Nanobody variants against an IreB family regulatory phosphoprotein

Target, an IreB family regulatory phosphoprotein from Eubacteriales (possibly one domain of it): MKQQERFFRRRMREIVSAIRAVGLDPYSQLAGYLRTGDDAYITQYENARIKIRFLDRDDVFQFLQEHLRQEKLDAPSVPEGNSNQSSM

Starting nanobody: QVQLQESGGGLVQAGESLRLSCAASGGTFIINAMGWFRQAPGKEREFVASIVVSSGNTYAMDFVKGRFTISRDNSKNTLYLQMNSLKPEDTAVYYCAAQARDLSSGSGEWDVYWGQGTQVTVSS

The predicted pose of the binder on its target:
């Protein structure tokens, strides 16, 4: 296990936290950044815009893909009221 | 502690070229990525180009594509920015930055280190 993987995850968590702190969805902002190459999608708060520039975009893309996979597994697949489905 | 020293800035005419250099020194360190940023008077600092050491991947903003080339010396720890076809809009202080781990400072944490900047002025 490379120390770079641990470092990458820590730095990504910092960036995600900074985006969330300014009221934006981190995964949509990261997707915009990857699609366009434009770091205006990434907040300057806590130097997140600078931090993202030193990460390999391939690694950021893999991070985003893994998040989307987890959301797909965790997402409710039923209509409104899903939290009460088991009691109904 | 890691120190970055820029050089190669100056005053040139539009259409001319400059090559910026950035030497990293100061103790024992490992560099993961390096890059160039610039700041014109009254504007925010902006990203220009970067290179990730482990992959060799480079990234550059559209406004410099085809004109600026980022590279790293095979003798290591020296970053370059070849700036061709310079325009007055490229006038700025250019900063070298490195994501590095300073093994001599104790924590072993990765951080971003900055040079002091070098002035590039392009007259029309």
């Amino acid at each position: 296990m490379k120390q770079q993987e641990r470092f990458f995850r820590r730095r990504m968590r910092e960036i995600v936290s900074a985006i969330r702190a300014v009221g934006l969805d981190p995964y949509s902002q990261l997707a915009g950044y990857l699609r366009t190459g434009d770091d205006a999608y990434i907040t300057q708060y806590e130097n997140a815009r600078i931090k993202i520039r030193f990460l390999d975009r391939d690694d950021v893309f893999q991070f985003l893909q893994e998040h989307l996979r987890q959301e797909k597994l965790d997402a409710p697949s039923v209509p409104e009221g899903n939290s009460n489905q088991s009691s109904m | 502690q890691v120190q970055l020293q820029e050089s190669g800035g100056g005053l040139v005419q539009a259409g001319e070229s400059l090559r910026l250099s950035c030497a990293a020194s100061g103790g024992t360190f490992i560099i993961n990525a390096m890059g160039w940023f610039r700041q014109a008077p009254g504007k925010e600092r902006e990203f220009v180009a970067s290179i990730v050491v482990s992959s060799g991947n480079t990234y550059a903003m559209d406004f410099v594509k085809g004109r600026f080339t980022i590279s790293r010396d095979n003798s290591k720890n020296t970053l370059y920015l070849q700036m061709n076809s310079l325009k007055p809009e490229d006038t700025a202080v250019y900063y070298c930055a490195a994501q590095a781990r300073d093994l001599s400072s104790g924590s072993g944490e990765w951080d971003v280190y900055w040079g002091q900047g070098t002035q590039v002025t392009v007259s029309s």

The site on the target combines helical residues, including Phe7, Arg10, Arg11, Ile50, Arg53, Phe54 and Arg57, with loop residues such as Gln44, Leu55 and Asp56. At the start, the binder's Ala33, Phe37, Ala97, Gln99 and Val112 surround target Phe54, while its CDR2 residues Ser55, Asn57 and Tyr59 hydrogen-bond to target Asp56. Numbering is sequential along each chain and follows no antibody scheme.

All structures and binding effects here are computed, not measured. Each variant is made from, and compared with, the working design, meaning the best one so far. Mutated residues always belong to the binder.

1. The variant Trp110 to Gln is predicted to be neutral for binding. In CDR3, Trp110 packs on target Phe7 and makes a backbone hydrogen bond to target Arg11. Gln keeps only the Phe7 contact. Elsewhere, binder Ser54 meets target Gln4 and binder Tyr59 loses its hydrogen bonds. The indole ring seems dispensable, but the working design is unchanged.

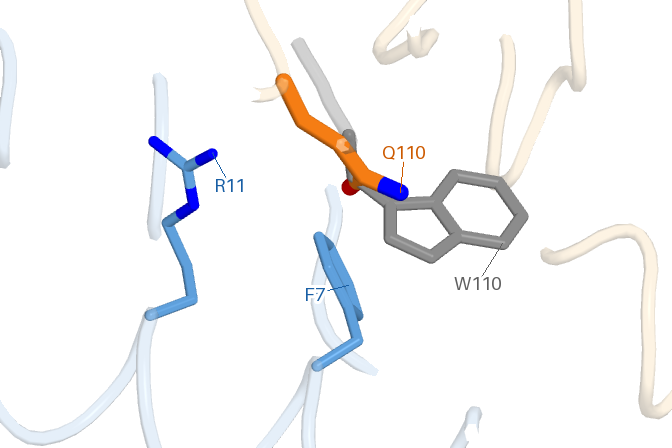
Trp110 to Gln beside target Phe7 and Arg11, with the old side chain gray, the new one orange and target residues blue. Here and below, any dashes link polar atoms that lie close in one sampled model; the text follows the consensus of the predictions, so the two can differ.

2. With Ala33 to Asp and Gly35 to Ala, the variant falls far below the working design in predicted binding. In CDR1, Ala33 rests on target Phe54 and Gly35 grazes it. The variant has no reliable bound model. A charge beside the ring or added bulk could be responsible.

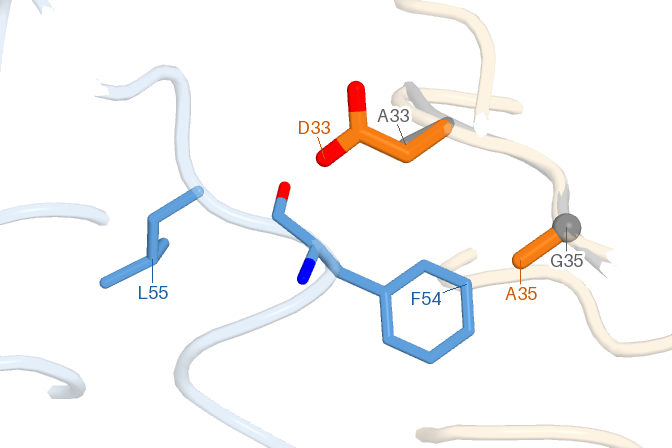
Ala33 to Asp and Gly35 to Ala, laid onto the earlier pose near target Phe54 and Leu55.

3. Gly35 to Arg appears highly unfavorable to predicted binding. The glancing contact with target Phe54 gives way to a complex that cannot be modelled with confidence. There is probably no room for a long, charged side chain here.

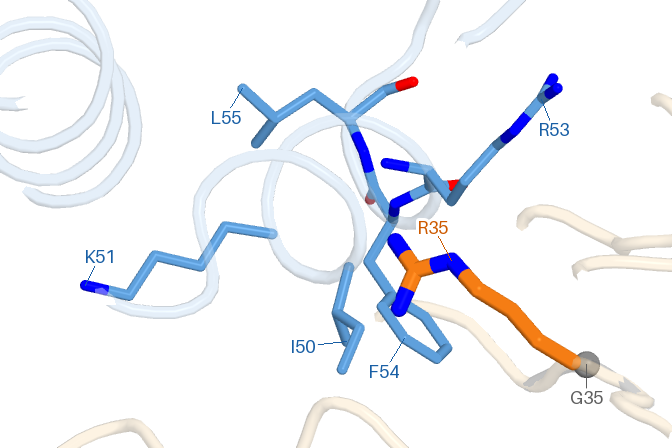
Gly35 to Arg, laid onto the earlier pose near target Ile50, Lys51, Arg53, Phe54 and Leu55.

4. If Val52 to Gly and Ala98 to Asp are applied, binding is expected to drop sharply. Val52 in CDR2 packs against target Asp56, and Ala98 in CDR3 brushes target Phe54. No convincing pose emerges. The pair removes packing and adds charge near a hydrophobic patch, and either could do the damage.

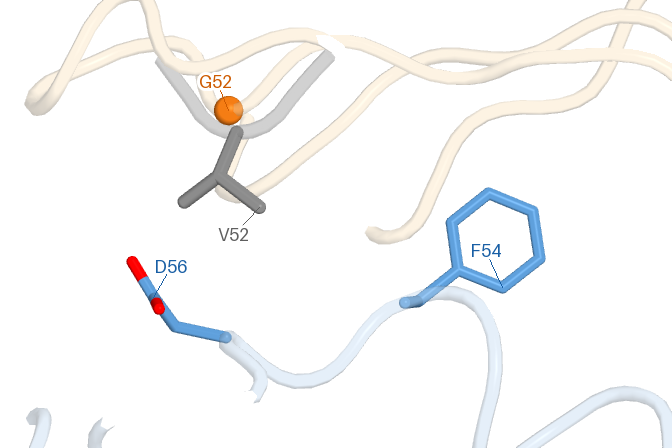
Val52 to Gly, laid onto the earlier pose near target Phe54 and Asp56.

5. When introduced into this binder, Tyr59 to Arg severely impairs predicted binding. The CDR2 tyrosine lies against target Arg57 and hydrogen-bonds to its backbone and to target Asp56. With Arg, the binder's placement is uncertain. Although it could pair with Asp56, it may be repelled by target Arg53 and Arg57.

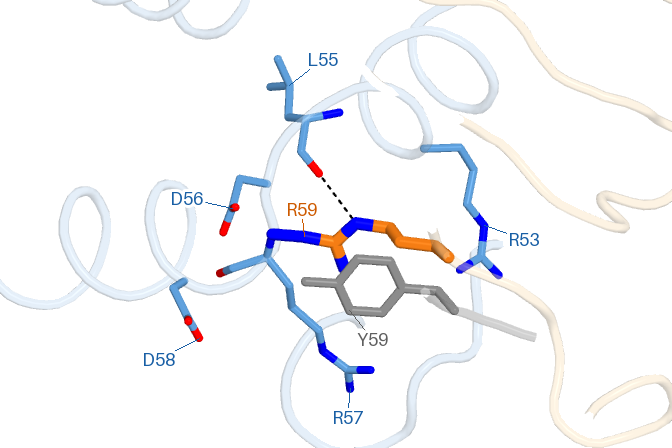
Tyr59 to Arg with target Arg53, Leu55, Asp56, Arg57 and Asp58.

6. Val52 to Gly with Tyr59 to Phe probably leaves the binder holding the target far less tightly, by prediction. Gly has no side chain to set against target Asp56, and Phe lacks the hydroxyl for hydrogen bonding there. No dependable pose remains, and the two losses cannot be separated.

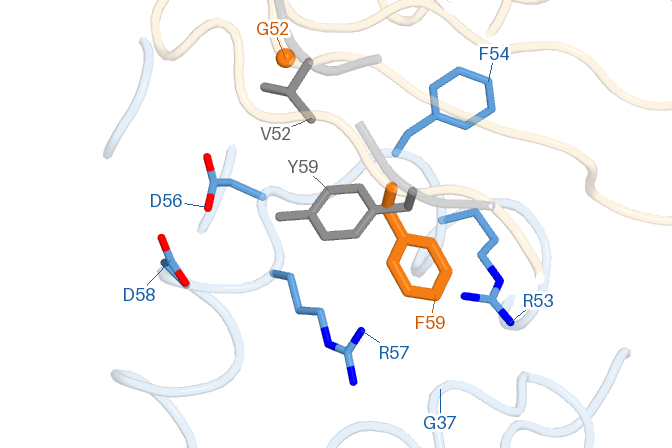
Tyr59 to Phe and Val52 to Gly with target Gly37, Arg53, Phe54, Asp56, Arg57 and Asp58.

7. The variant Ser50 to Arg is predicted to be strongly destabilizing for binding. This CDR2 serine only skims target Arg53, and the variant finds no settled position on the target. Crowding and like-charge repulsion are plausible causes.

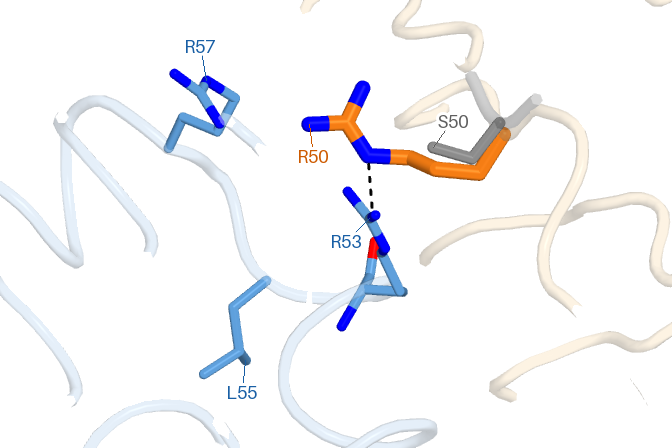
Ser50 to Arg with target Arg53, Leu55 and Arg57.

8. With Val52 to Phe and Ala98 to Leu, the variant far outperforms the working design in predicted binding. Where Val packs only on target Asp56, Phe also covers target Phe54 and Leu55. Leu98, like Ala, hardly reaches Phe54. Binder Phe37 gains packing on target Arg53, while Ala33 loosens from target Phe54 and Trp110 loses its bond to target Arg11. The broader aromatic contact is a likely explanation, though the pair is not separated here. Both mutations enter the working design.

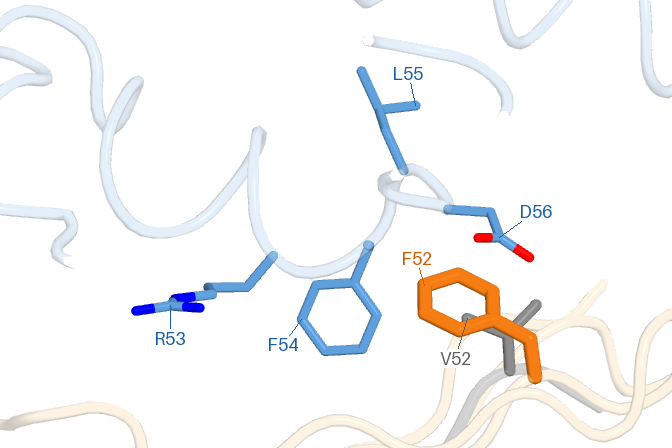
Val52 to Phe with target Arg53, Phe54, Leu55 and Asp56.

9. Gln99 to Asp seems inconsequential for predicted binding. In CDR3, Gln packs on target Phe7 and Phe54, whereas Asp keeps Phe54 and forms a salt bridge with target Arg11. Binder Asn32 and Ala33 gain contacts, but Ser55, Asn57 and Tyr59 lose hydrogen bonds to target Asp56 and Asp58. Gains and losses may cancel, and Gln99 stays.

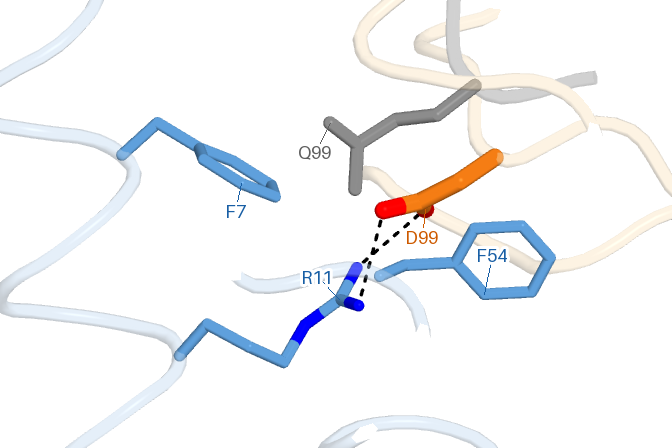
Gln99 to Asp with target Phe7, Arg11 and Phe54.

10. If Ser55 to His and Ala97 to Ile are applied, predicted binding goes down steeply. His barely reaches target Asp56, to which Ser hydrogen-bonds. Ile97 in CDR3 packs on target Phe54 as Ala does, and binder Trp110 picks up target Gln3. The lost bond or crowding at Phe54 could explain the drop.

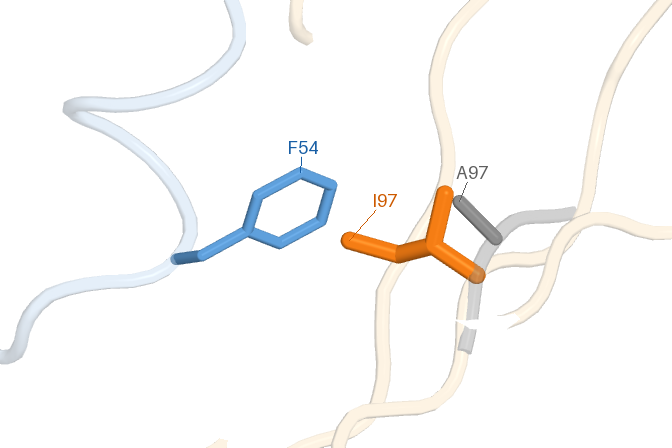
Ala97 to Ile beside target Phe54.

11. On its own, Ser55 to Phe greatly impairs modelled binding. Phe cannot replace the serine's hydrogen bond to target Asp56, and no trustworthy complex results. A bulky nonpolar ring seems a poor neighbor for the carboxylate at this position.

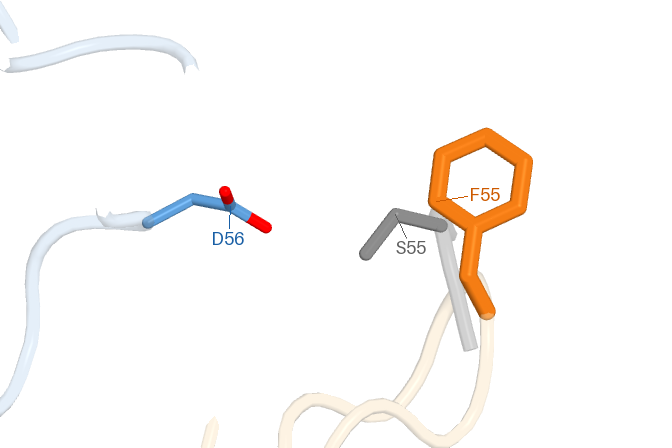
Ser55 to Phe beside target Asp56.

12. Phe52 to Leu with Ser55 to Arg is expected to leave the binder attached much less tightly. Leu retains target Phe54 and Asp56 but loses Leu55. Arg replaces the serine's hydrogen bond with salt bridges to target Asp56 and Asp59, while binder Asn57 loses its bond to target Asp58. The new charge pairs are not enough to rescue this combination.

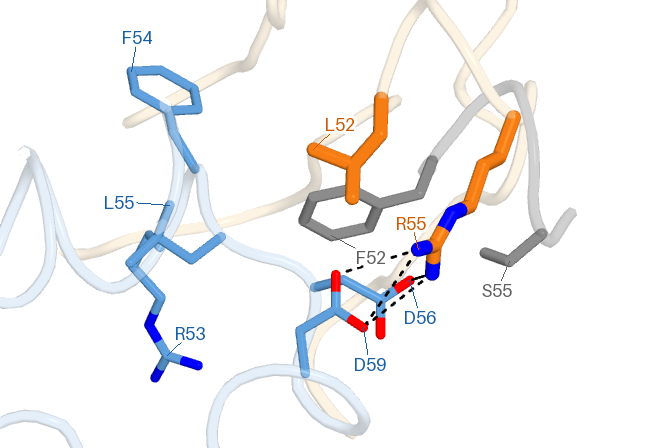
Phe52 to Leu and Ser55 to Arg with target Arg53, Phe54, Leu55, Asp56 and Asp59.

13. The variant carrying Phe52 to Val and Gln99 to Leu is predicted to be heavily destabilizing for binding. Val only grazes target Phe54, Leu55 and Asp56, which Phe covers. Leu99 keeps target Phe7 and Phe54 and adds Arg11. Binder Asn32, Ala33 and Ser50 gain contacts, while Phe37, Glu44 and Asn57 lose some. Leu98 is still present, so it does not secure the earlier gain in this combination.

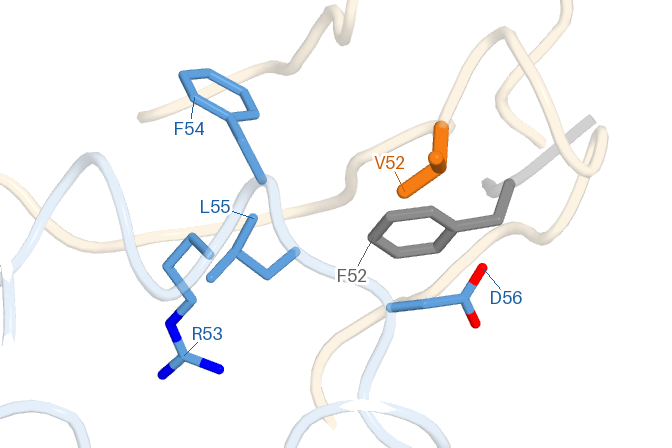
Phe52 to Val with target Arg53, Phe54, Leu55 and Asp56.

14. With Phe52 to Leu alone, the variant badly underperforms the working design in predicted binding. The packing across target Phe54, Leu55 and Asp56 gives way to an uncertain pose. This isolates position 52 and suggests that hydrophobicity is insufficient without the ring's broad, flat face.

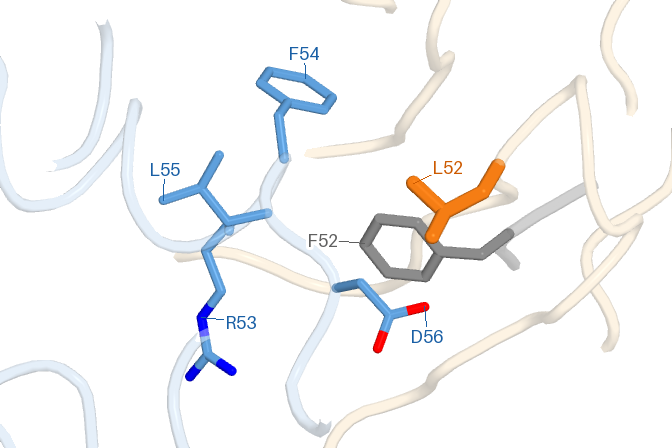
Phe52 to Leu with target Arg53, Phe54, Leu55 and Asp56.

15. Asn32 to Tyr with Ala33 to Tyr appears unfavorable to predicted binding. Faint CDR1 contacts become real packing, Tyr32 on target Gln4 and Tyr33 on target Phe54. Binder Trp110 and Trp114 also gain contacts, but Gln99 leaves target Phe54 and Glu44 loses its hydrogen bond to target Gln44. The rings may displace more useful interactions than they add.

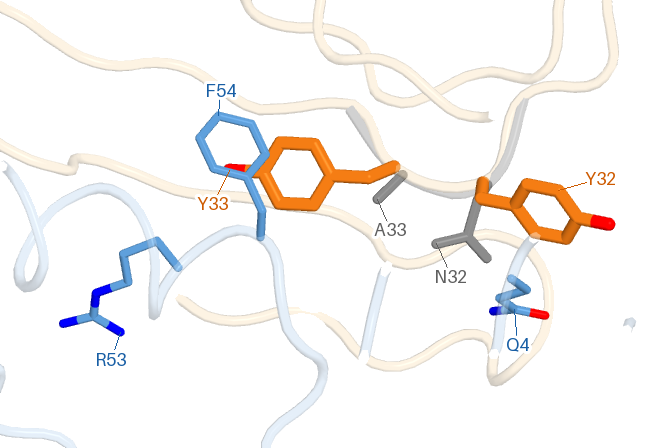
Asn32 to Tyr and Ala33 to Tyr near target Gln4, Arg53 and Phe54, with the old binder laid onto the new pose.

16. If Asn32 to Asp is applied, binding is predicted to go up. Asn lightly touches target Gln4 and Phe54, and Asp only Gln4, so the contacts do not explain the gain. Longer-range attraction to the target's arginine-rich first helix is one possibility. Asp32 joins the working design.

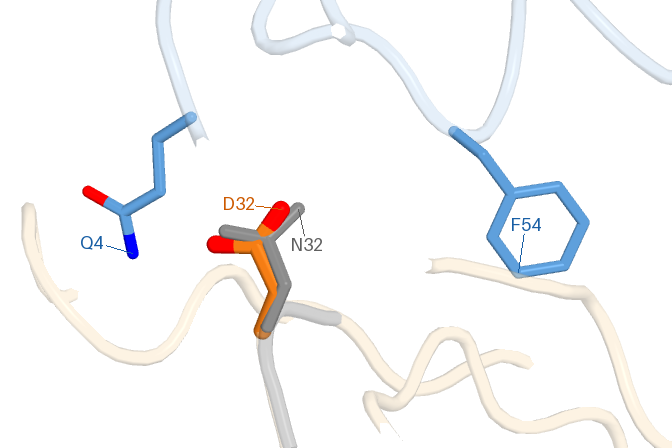
Asn32 to Asp with target Gln4 and Phe54.

17. Introduced alongside Asp32, Gln99 to Asp has essentially no effect on predicted binding. Asp keeps the packing on target Phe7 and Phe54 but trades a hydrogen bond to the Phe54 backbone for a salt bridge with target Arg11. Binder Asp32, Ala33 and Ser54 gain packing, while Asn57 loses its bond to target Asp58 and Tyr59 lets go of target Asp56. The exchange again seems even, and Gln99 is retained.

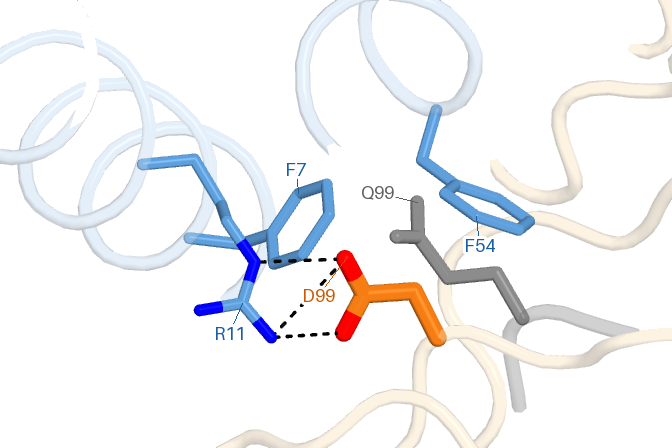
Gln99 to Asp with target Phe7, Arg11 and Phe54.

18. Gly106 to Ser is expected to leave the binder holding the target about as tightly. Neither residue makes lasting contact with the target from this part of CDR3. The loop apparently tolerates a small side chain here, and the working design keeps Gly.

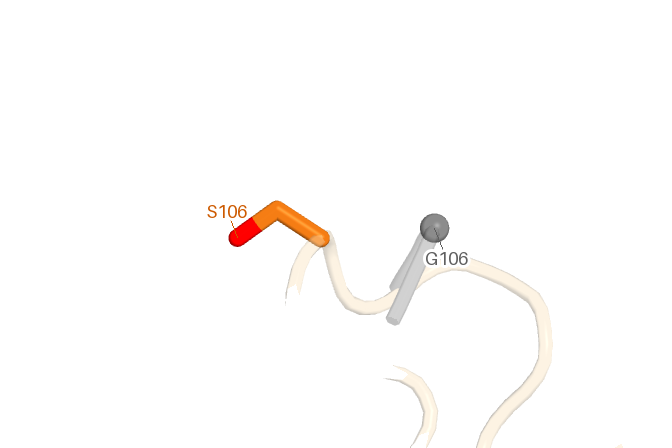
Gly106 to Ser, with no target residue close enough to draw.

19. The variant with Gly108 to Pro and Asp111 to Ser is predicted to be strongly destabilizing for binding. Neither CDR3 position steadily touches the target before or after, so contacts offer no explanation. Proline's rigidity or the lost charge may change the loop that presents binder Trp110 and Val112. The variant is set aside.

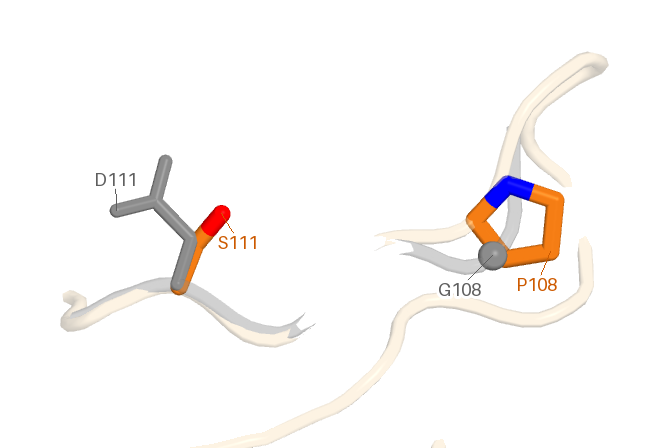
Gly108 to Pro and Asp111 to Ser, with the old binder laid onto the new pose and no target residue close enough to draw.

The best design overall is variant 16, which carries Asn32 to Asp, Val52 to Phe and Ala98 to Leu. Its interface is modelled with confidence, and its predicted binding is far better than that of the start.

Final nanobody: QVQLQESGGGLVQAGESLRLSCAASGGTFIIDAMGWFRQAPGKEREFVASIFVSSGNTYAMDFVKGRFTISRDNSKNTLYLQMNSLKPEDTAVYYCALQARDLSSGSGEWDVYWGQGTQVTVSS

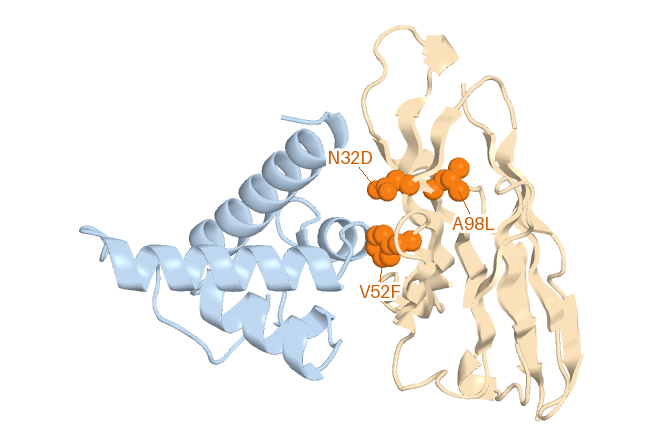
The final complex, with the target pale blue, the binder pale orange and side chains that differ from the start as orange spheres.

The predictions favor a binder that encloses target Phe54, here with Phe37, Phe52, Ala97, Gln99 and Val112. The clearest preference is for an aromatic ring at binder position 52, spanning target Phe54, Leu55 and Asp56. Next to it, the target's Asp56, Arg57 and Asp58 are best served by the binder's small, polar Ser55 and Asn57 and its Tyr59.

The binder's framework completes the modelled interface. Phe37, Phe47 and Trp114 cover target Ile50 and Arg53, and Glu44 pairs with target Gln44 and Arg49. At the rim, Asp is favored over Asn at binder position 32. Binder position 99 accepts Gln or Asp, and position 110 accepts Gln in the starting design. Leu98 is carried along without a separate test.

The predictions argue against shrinking binder position 52, placing Arg at 35, 50 or 59, or adding bulk at 55. They also counsel caution with bulk or charge at 33 and with changes at 108 and 111, though these are tested only in pairs. An added salt bridge or extra packing is no guarantee of a predicted gain, particularly when existing hydrogen bonds are lost along the way.